The binder covered a broad surface of its target, a DUF424 family protein from Infirmifilum. This surface consisted mostly of β-strands rich in aromatic and aliphatic side chains, bordered by helices and loops with several charged residues.

Target sequence: MRRIAVKVHTSGQYTLLAMCDEDLLGKEVNHGRVRVKFTEGFFGDNLLDPDSPELDAMLARADSITAFGRTCVERLARTFPSVSEAMIEVGGIPHVQIFKVPFE

Starting minibinder, 93 residues: RKFSRLIGKGVRVKSSRGVIPAKVVRKGGLKARINVFKDDKDPKKAMVTVRVNEPADDDFLDEIEAAVDELLDDEVEDVNIFIGVYDEDEELQ

The binder's first strand paired with the target's last through backbone hydrogen bonds to target Gln97 and Phe99, while its third strand lay across target His9 to Leu16. Every structure and binding outcome described here was computed, not measured. Each mutant was made from and compared with the working design, the best so far, which was initially the starting minibinder.

## Mutant 1

The first-strand replacements p.Leu6Tyr/p.Val11Ile enlarged a leucine resting on target His31, Phe68 and Val90 and a valine touching target Ser82 and Val83. The mutant was predicted to bind worse and was discarded. Binder Tyr6 exchanged target His31 for Val34 and Val36, while binder Ile11 added target Ala86 and Ile98. Either larger side chain may have fitted less comfortably.

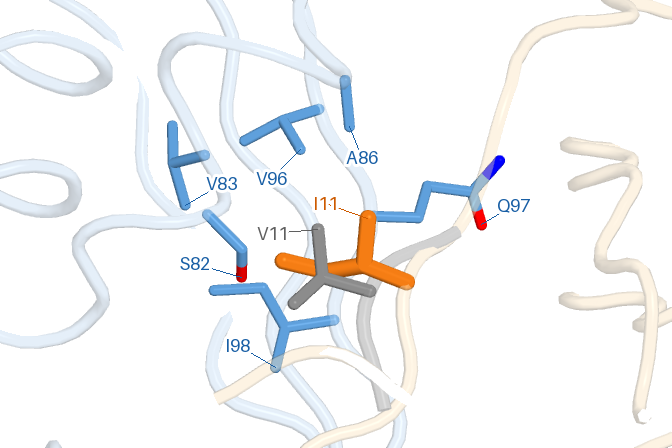
Close-up of p.Val11Ile, with the old side chain in gray, the new in orange, and target residues including Ser82, Val83, Ala86 and Ile98 in blue. Each close-up shows one of several predicted models, with close polar atoms joined by dashes; the text counts only contacts that most of the models share.

## Mutant 2

In p.Arg12Leu/p.Lys31Glu, the first-strand arginine had only grazed target Phe99 to Pro102, whereas the third-strand lysine had touched target Phe103 and formed a salt bridge with Glu104. Predicted affinity was about the same, and the working design stayed. Binder Leu12 settled against target Phe99 and Val101, and binder Glu31 found no stable partner. The salt bridge was perhaps dispensable, or the leucine offset its loss.

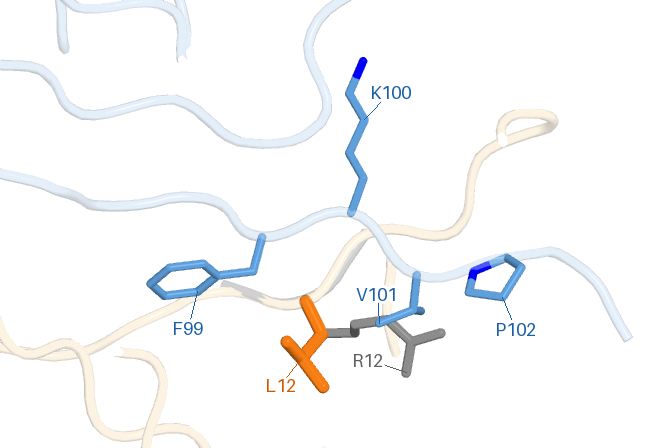
Binder p.Arg12Leu beside target Phe99 to Pro102.

## Mutant 3

The pair p.Arg12Glu/p.Asp40Leu changed the same loosely engaged arginine and a loop aspartate salt-bridged to target Lys7. It underperformed in silico and was dropped. The binder shifted on the target, with its Glu12 touching target Val101, its Leu40 lacking a lasting contact, and its Ile20 leaving target Gln13 and Val101. The shift may have been costly, but could not be assigned to one replacement.

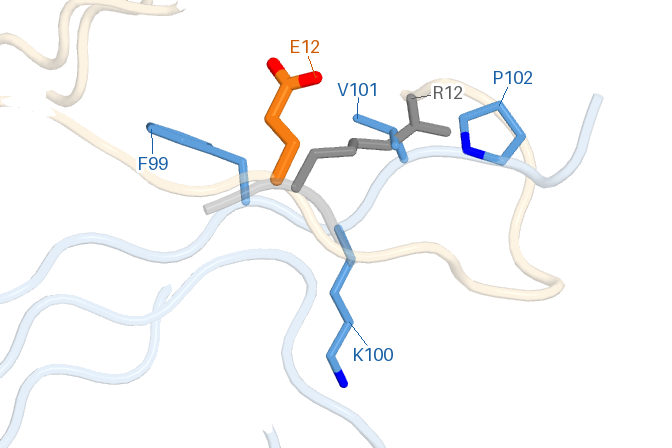
Binder p.Arg12Glu beside target Phe99 to Pro102.

## Mutant 4

The fourth-strand replacement p.Arg51Asn shortened a side chain that lay against target Phe99 and Phe103 and hydrogen-bonded to the target backbone at Val101 and Pro102. The mutant was expected to bind comparably and was not adopted. Asparagine kept only the Phe99 contact, but binder Val13 gained a backbone hydrogen bond with target Val101, which may have compensated.

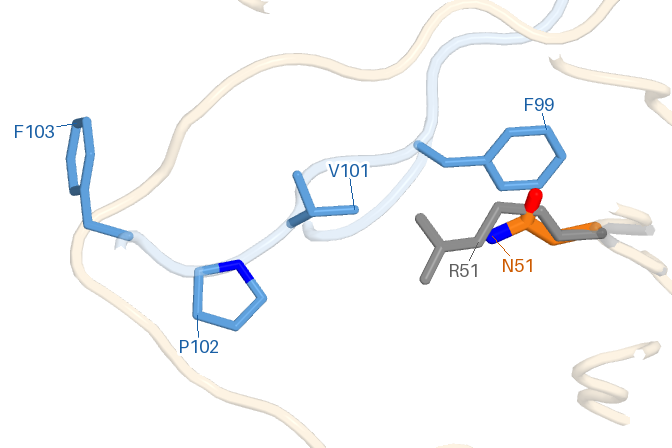
Binder p.Arg51Asn with target Phe99, Val101, Pro102 and Phe103.

## Mutant 5

The loop arginine changed by p.Arg17Lys had formed a salt bridge with target Asp63 and a hydrogen bond to the backbone of target Gln13. Performance in silico was similar, so arginine remained. Lysine preserved the salt bridge and bonded to the backbone of target Arg61 instead, suggesting that either long, positive side chain could serve.

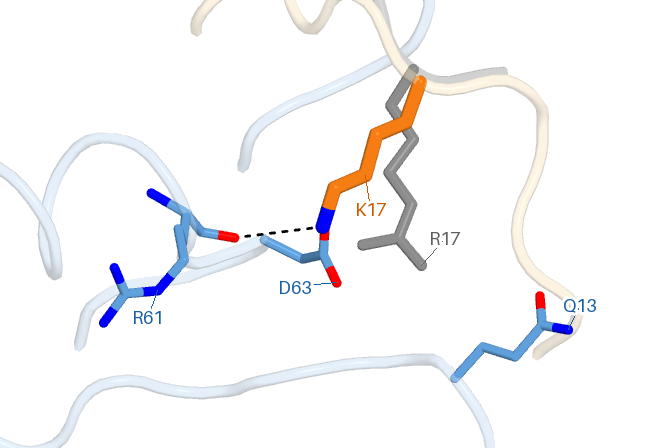
Binder p.Arg17Lys with target Gln13, Arg61 and Asp63.

## Mutant 6

With p.Arg12Ala/p.Ile83Val, the binder lost the arginine skimming the target's last strand and a fifth-strand isoleucine whose backbone bonded to target Gln97. Little change in affinity was expected, and neither replacement was kept. Alanine touched target Val101, and valine retained the backbone bond. Both smaller residues apparently sufficed.

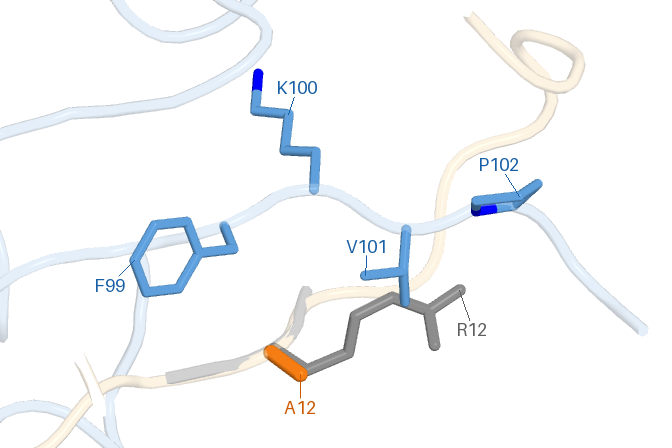
Binder p.Arg12Ala beside target Phe99 to Pro102.

## Mutant 7

The replacement p.Ser15Trp put a large aromatic residue in place of a loop serine touching target Lys100. It was expected to reduce affinity and was set aside. Tryptophan added contact with target Ala60 and a backbone bond with target Val101. However, binder Arg17 no longer rested against target Asp63, and binder Val19 left target Pro102 and Glu104, so the bulky ring may have displaced its own loop.

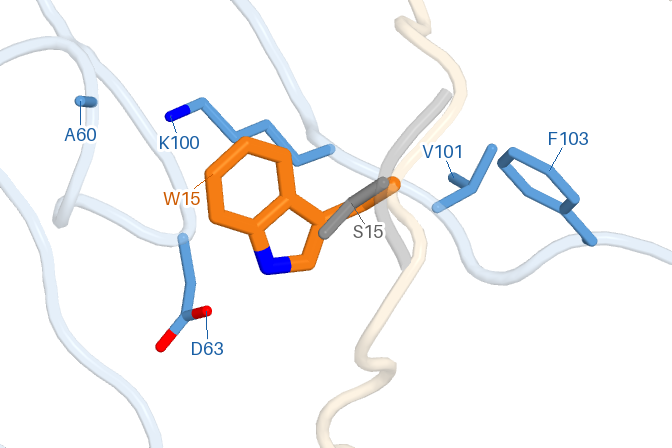
Binder p.Ser15Trp among target Ala60, Asp63, Lys100 and Val101.

## Mutant 8

Two valines became polar in p.Val11His/p.Val19Thr: one on the first strand against target Ser82 and Val83, the other in a loop against target Pro102 and Glu104. The mutant roughly matched the working design in silico and did not displace it. Histidine kept the strand pairing and hydrogen-bonded to target Ser82, while threonine only brushed Pro102. The new polar bond may have balanced the lost packing.

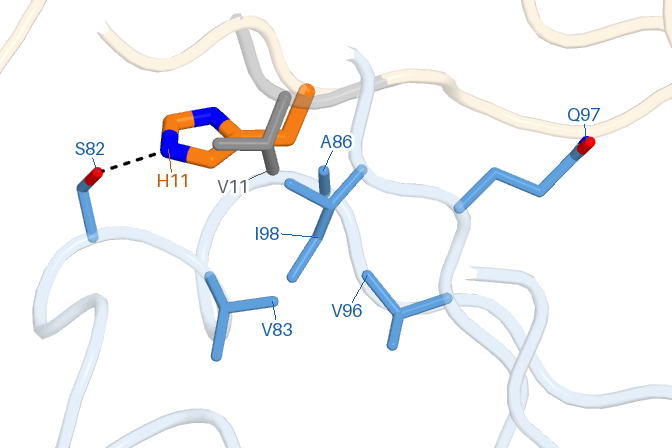
Binder p.Val11His near target Ser82, Val83, Ala86 and Gln97.

## Mutant 9

On the fifth strand, p.Gly84Ile added a branched side chain where glycine had scarcely reached target Gln97 and Phe99. This mutant was expected to be a weaker binder, and glycine stayed. Isoleucine pressed against target Gln97, while binder Lys9 lost target Ala86 and binder Val19 lost its contacts. There was possibly too little room for the added bulk.

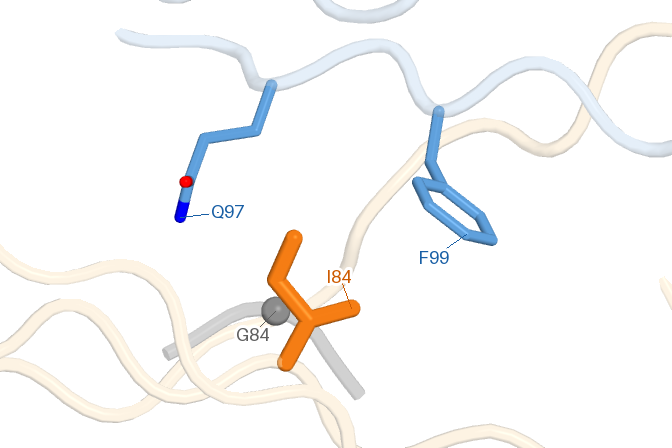
Binder p.Gly84Ile with target Gln97 and Phe99.

## Mutant 10

The replacements p.Asn35Gly/p.Ile83Lys removed a third-strand asparagine lying against target Tyr14 and the isoleucine whose backbone bonded to target Gln97. The mutant was predicted to bind far worse and was rejected. It could not be placed reliably on the target, so no contacts explained the result. Glycine may have loosened its strand, or lysine may have brought charge into a hydrophobic position.

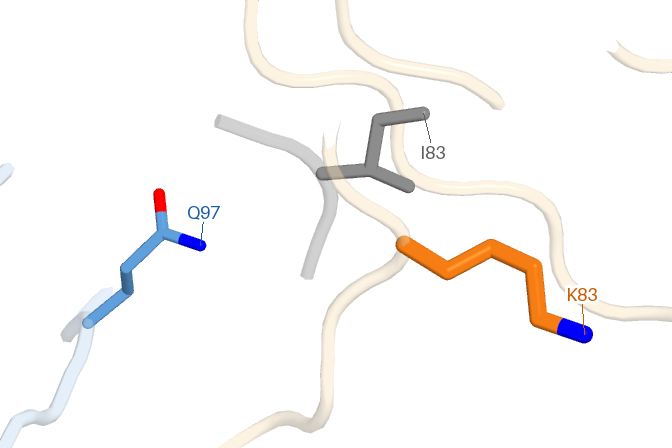
Binder p.Ile83Lys near target Gln97, with the mutant laid onto the working design's pose.

## Mutant 11

In the loop after the first strand, p.Val19Pro replaced the valine touching target Pro102 and Glu104. The mutant outperformed the working design in silico and took its place. Proline kept only the Pro102 contact, and binder Val13 gained a backbone bond with target Val101. That bond had also appeared in mutants that did not improve, so proline's stiffening of the loop may have mattered more.

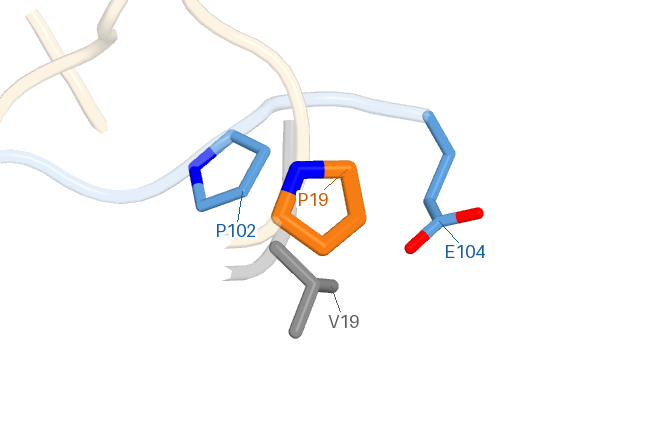
Binder p.Val19Pro with target Pro102 and Glu104.

## Mutant 12

The pair p.Phe37Glu/p.Gln93Met altered a third-strand phenylalanine nestled among target His9, Thr10, Ser11, Tyr14 and Leu16, and the terminal glutamine, by then against target Phe80. A large reduction in affinity was expected, and both were discarded. Glutamate retained only target His9 and Leu16, and methionine hardly reached Phe80. Exchanging an aromatic ring for a charge on this partly hydrophobic patch was the likelier cause, although it was not tested alone.

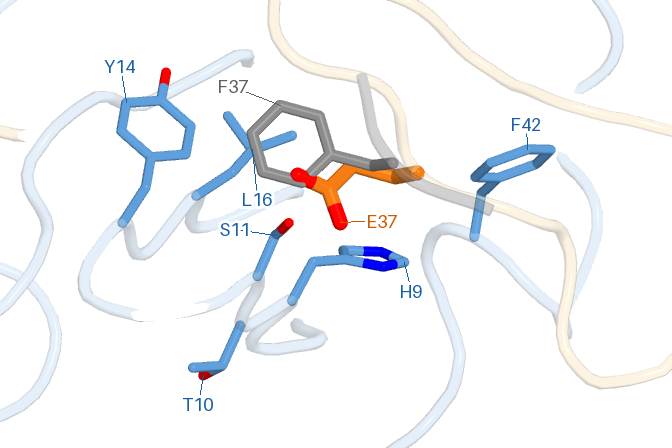
Binder p.Phe37Glu among target His9, Thr10, Ser11, Tyr14 and Leu16.

## Mutant 13

The single replacement p.Asp40Ser removed the loop charge paired with target Lys7. Binding was predicted to be about equal, and aspartate was retained. Serine hydrogen-bonded to the backbone of target Gly41, suggesting that another polar contact could stand in for the salt bridge.

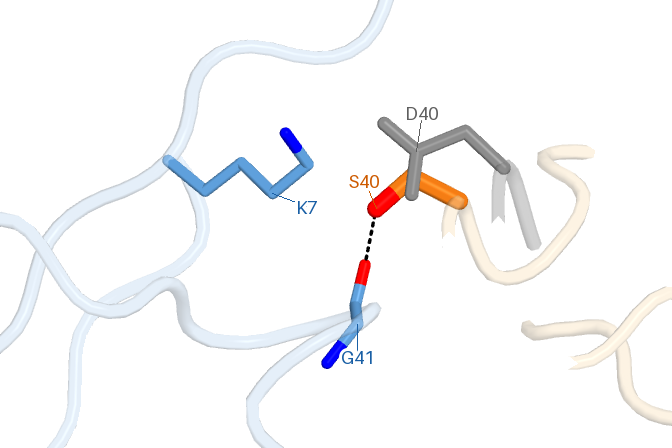
Binder p.Asp40Ser with target Lys7 and Gly41.

## Mutant 14

Both replacements in p.Ser15Val/p.Arg17Met lay in one loop, where serine now touched target Lys100 and Val101 and arginine engaged target Gln13 and Asp63. The mutant underperformed greatly in silico and was dropped. Valine kept the serine's contacts, but methionine lost the salt bridge and hydrogen bond and merely grazed target Pro102. Since lysine had been tolerated there, the missing charge was a plausible cause, though valine may have contributed.

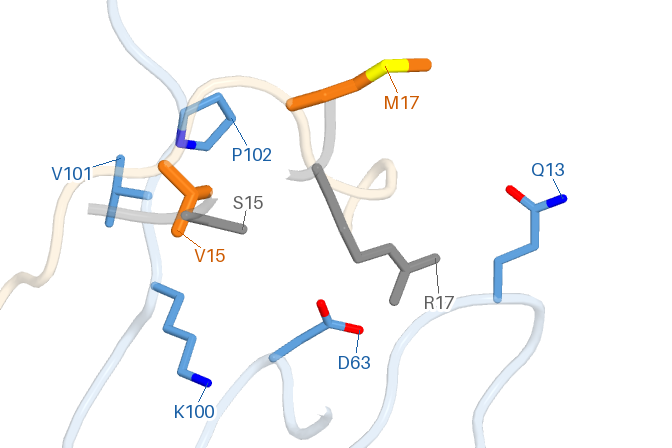
Binder p.Ser15Val/p.Arg17Met with target Gln13, Asp63, Lys100, Val101 and Pro102.

## Mutant 15

In p.Gly10Ala/p.Val36Gln, the first-strand glycine had made marginal contact with target Gln97 and Phe99, and the third-strand valine had bonded through its backbone to target Ser11. Expected to be a stronger binder, this mutant became the working design. Alanine rested on target Phe99, while glutamine kept the backbone bond. The added methyl group may have filled a small hydrophobic gap, but neither replacement was tested separately.

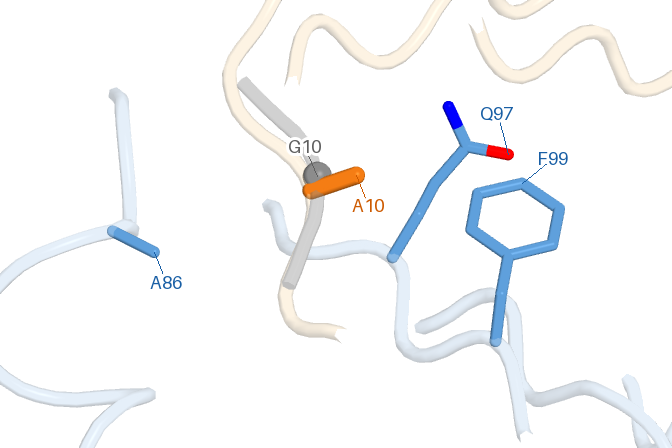
Binder p.Gly10Ala with target Ala86, Gln97 and Phe99.

## Mutant 16

The replacement p.Leu6His changed the first-strand leucine, now surrounded by target Val34, Phe68, Val90 and His95. Far worse binding was predicted, so leucine stayed. Histidine touched only target Val36. Its polar ring probably suited this largely hydrophobic pocket poorly, consistent with the result for the earlier mutant carrying tyrosine there.

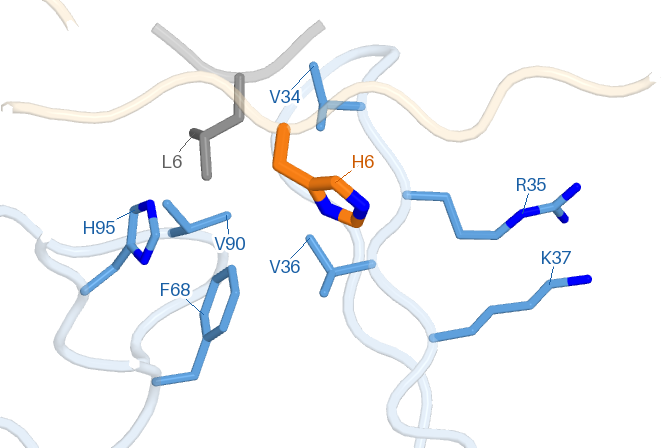
Binder p.Leu6His among target Val34, Val36, Phe68, Val90 and His95.

## Mutant 17

The pair p.Asn35Val/p.Asp39Asn exchanged the asparagine against target Tyr14 and a loop aspartate that hydrogen-bonded to target Thr39 and touched Gly41 and Phe42. Expected affinity was essentially unchanged, and neither was carried forward. Valine still met Tyr14, whereas binder Asn39 held no persistent contact. Packing against the tyrosine apparently did not require an amide, and the aspartate's contacts seemed expendable.

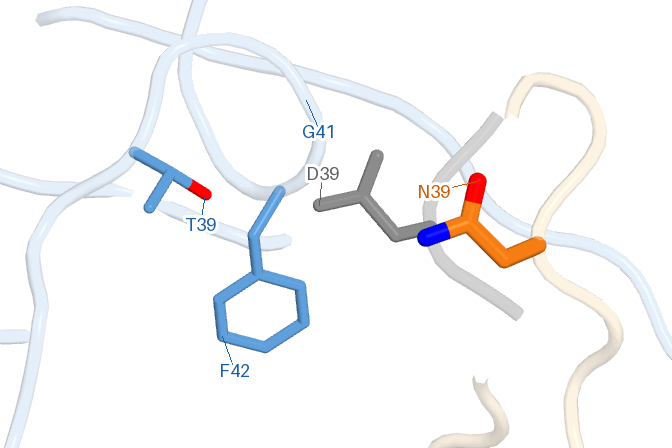
Binder p.Asp39Asn with target Thr39, Gly41 and Phe42.

## Mutant 18

On the fifth strand, p.Asn80Gln lengthened a side chain that hydrogen-bonded to the backbone of target Arg35. The replacement was expected to enhance affinity and was kept. Glutamine bonded to the backbone of target Lys37 and also lay against that residue, while binder Lys9 gained a backbone bond with target Gln97. The extra methylene probably let the amide reach a better-placed partner.

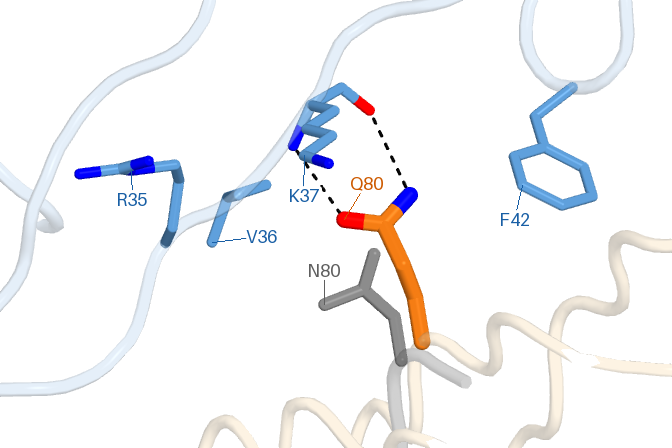
Binder p.Asn80Gln with target Arg35, Val36, Lys37 and Phe42.

## The final design

The best design overall was mutant 18, which carried p.Gly10Ala/p.Val19Pro/p.Val36Gln/p.Asn80Gln. It was predicted to bind far better than the starting minibinder, and its interface was modelled with confidence.

Final sequence: RKFSRLIGKAVRVKSSRGPIPAKVVRKGGLKARINQFKDDKDPKKAMVTVRVNEPADDDFLDEIEAAVDELLDDEVEDVQIFIGVYDEDEELQ

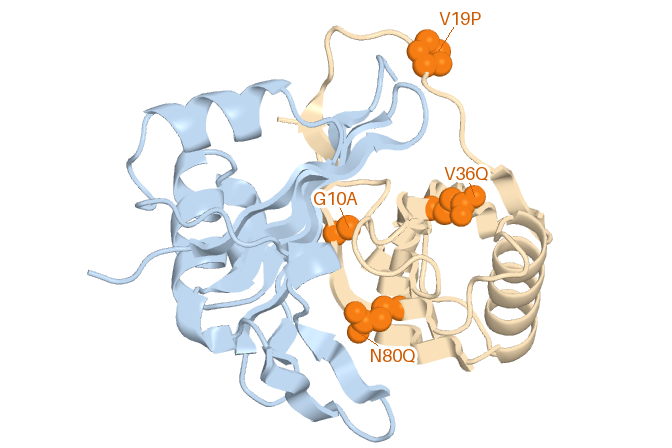
The whole final complex, with the target in pale blue, the binder in pale orange and side chains differing from the start as orange spheres.

The predictions favored a binder whose residues 9 to 15 paired through the backbone with target Gln97, Phe99 and Val101. Three binder side chains appeared to anchor this arrangement: an aliphatic Leu6 in the pocket around target Phe68 and Val90, an aromatic Phe37 beside target Tyr14 and Leu16, and arginine or lysine at position 17 opposite target Asp63. The evidence that the last two were needed came from double mutants.

The predictions also favored proline at binder position 19, a glutamine at 80 long enough to reach target Lys37, and alanine at binder position 10 together with glutamine at 36. Binder positions 12, 31, 39, 40 and 51 tolerated at least some change. The results argued against polar rings at position 6 and bulky side chains at 15 or 84, and, with less certain attribution, against an acid at 37, loss of the positive charge at 17, and glycine at 35 combined with lysine at 83.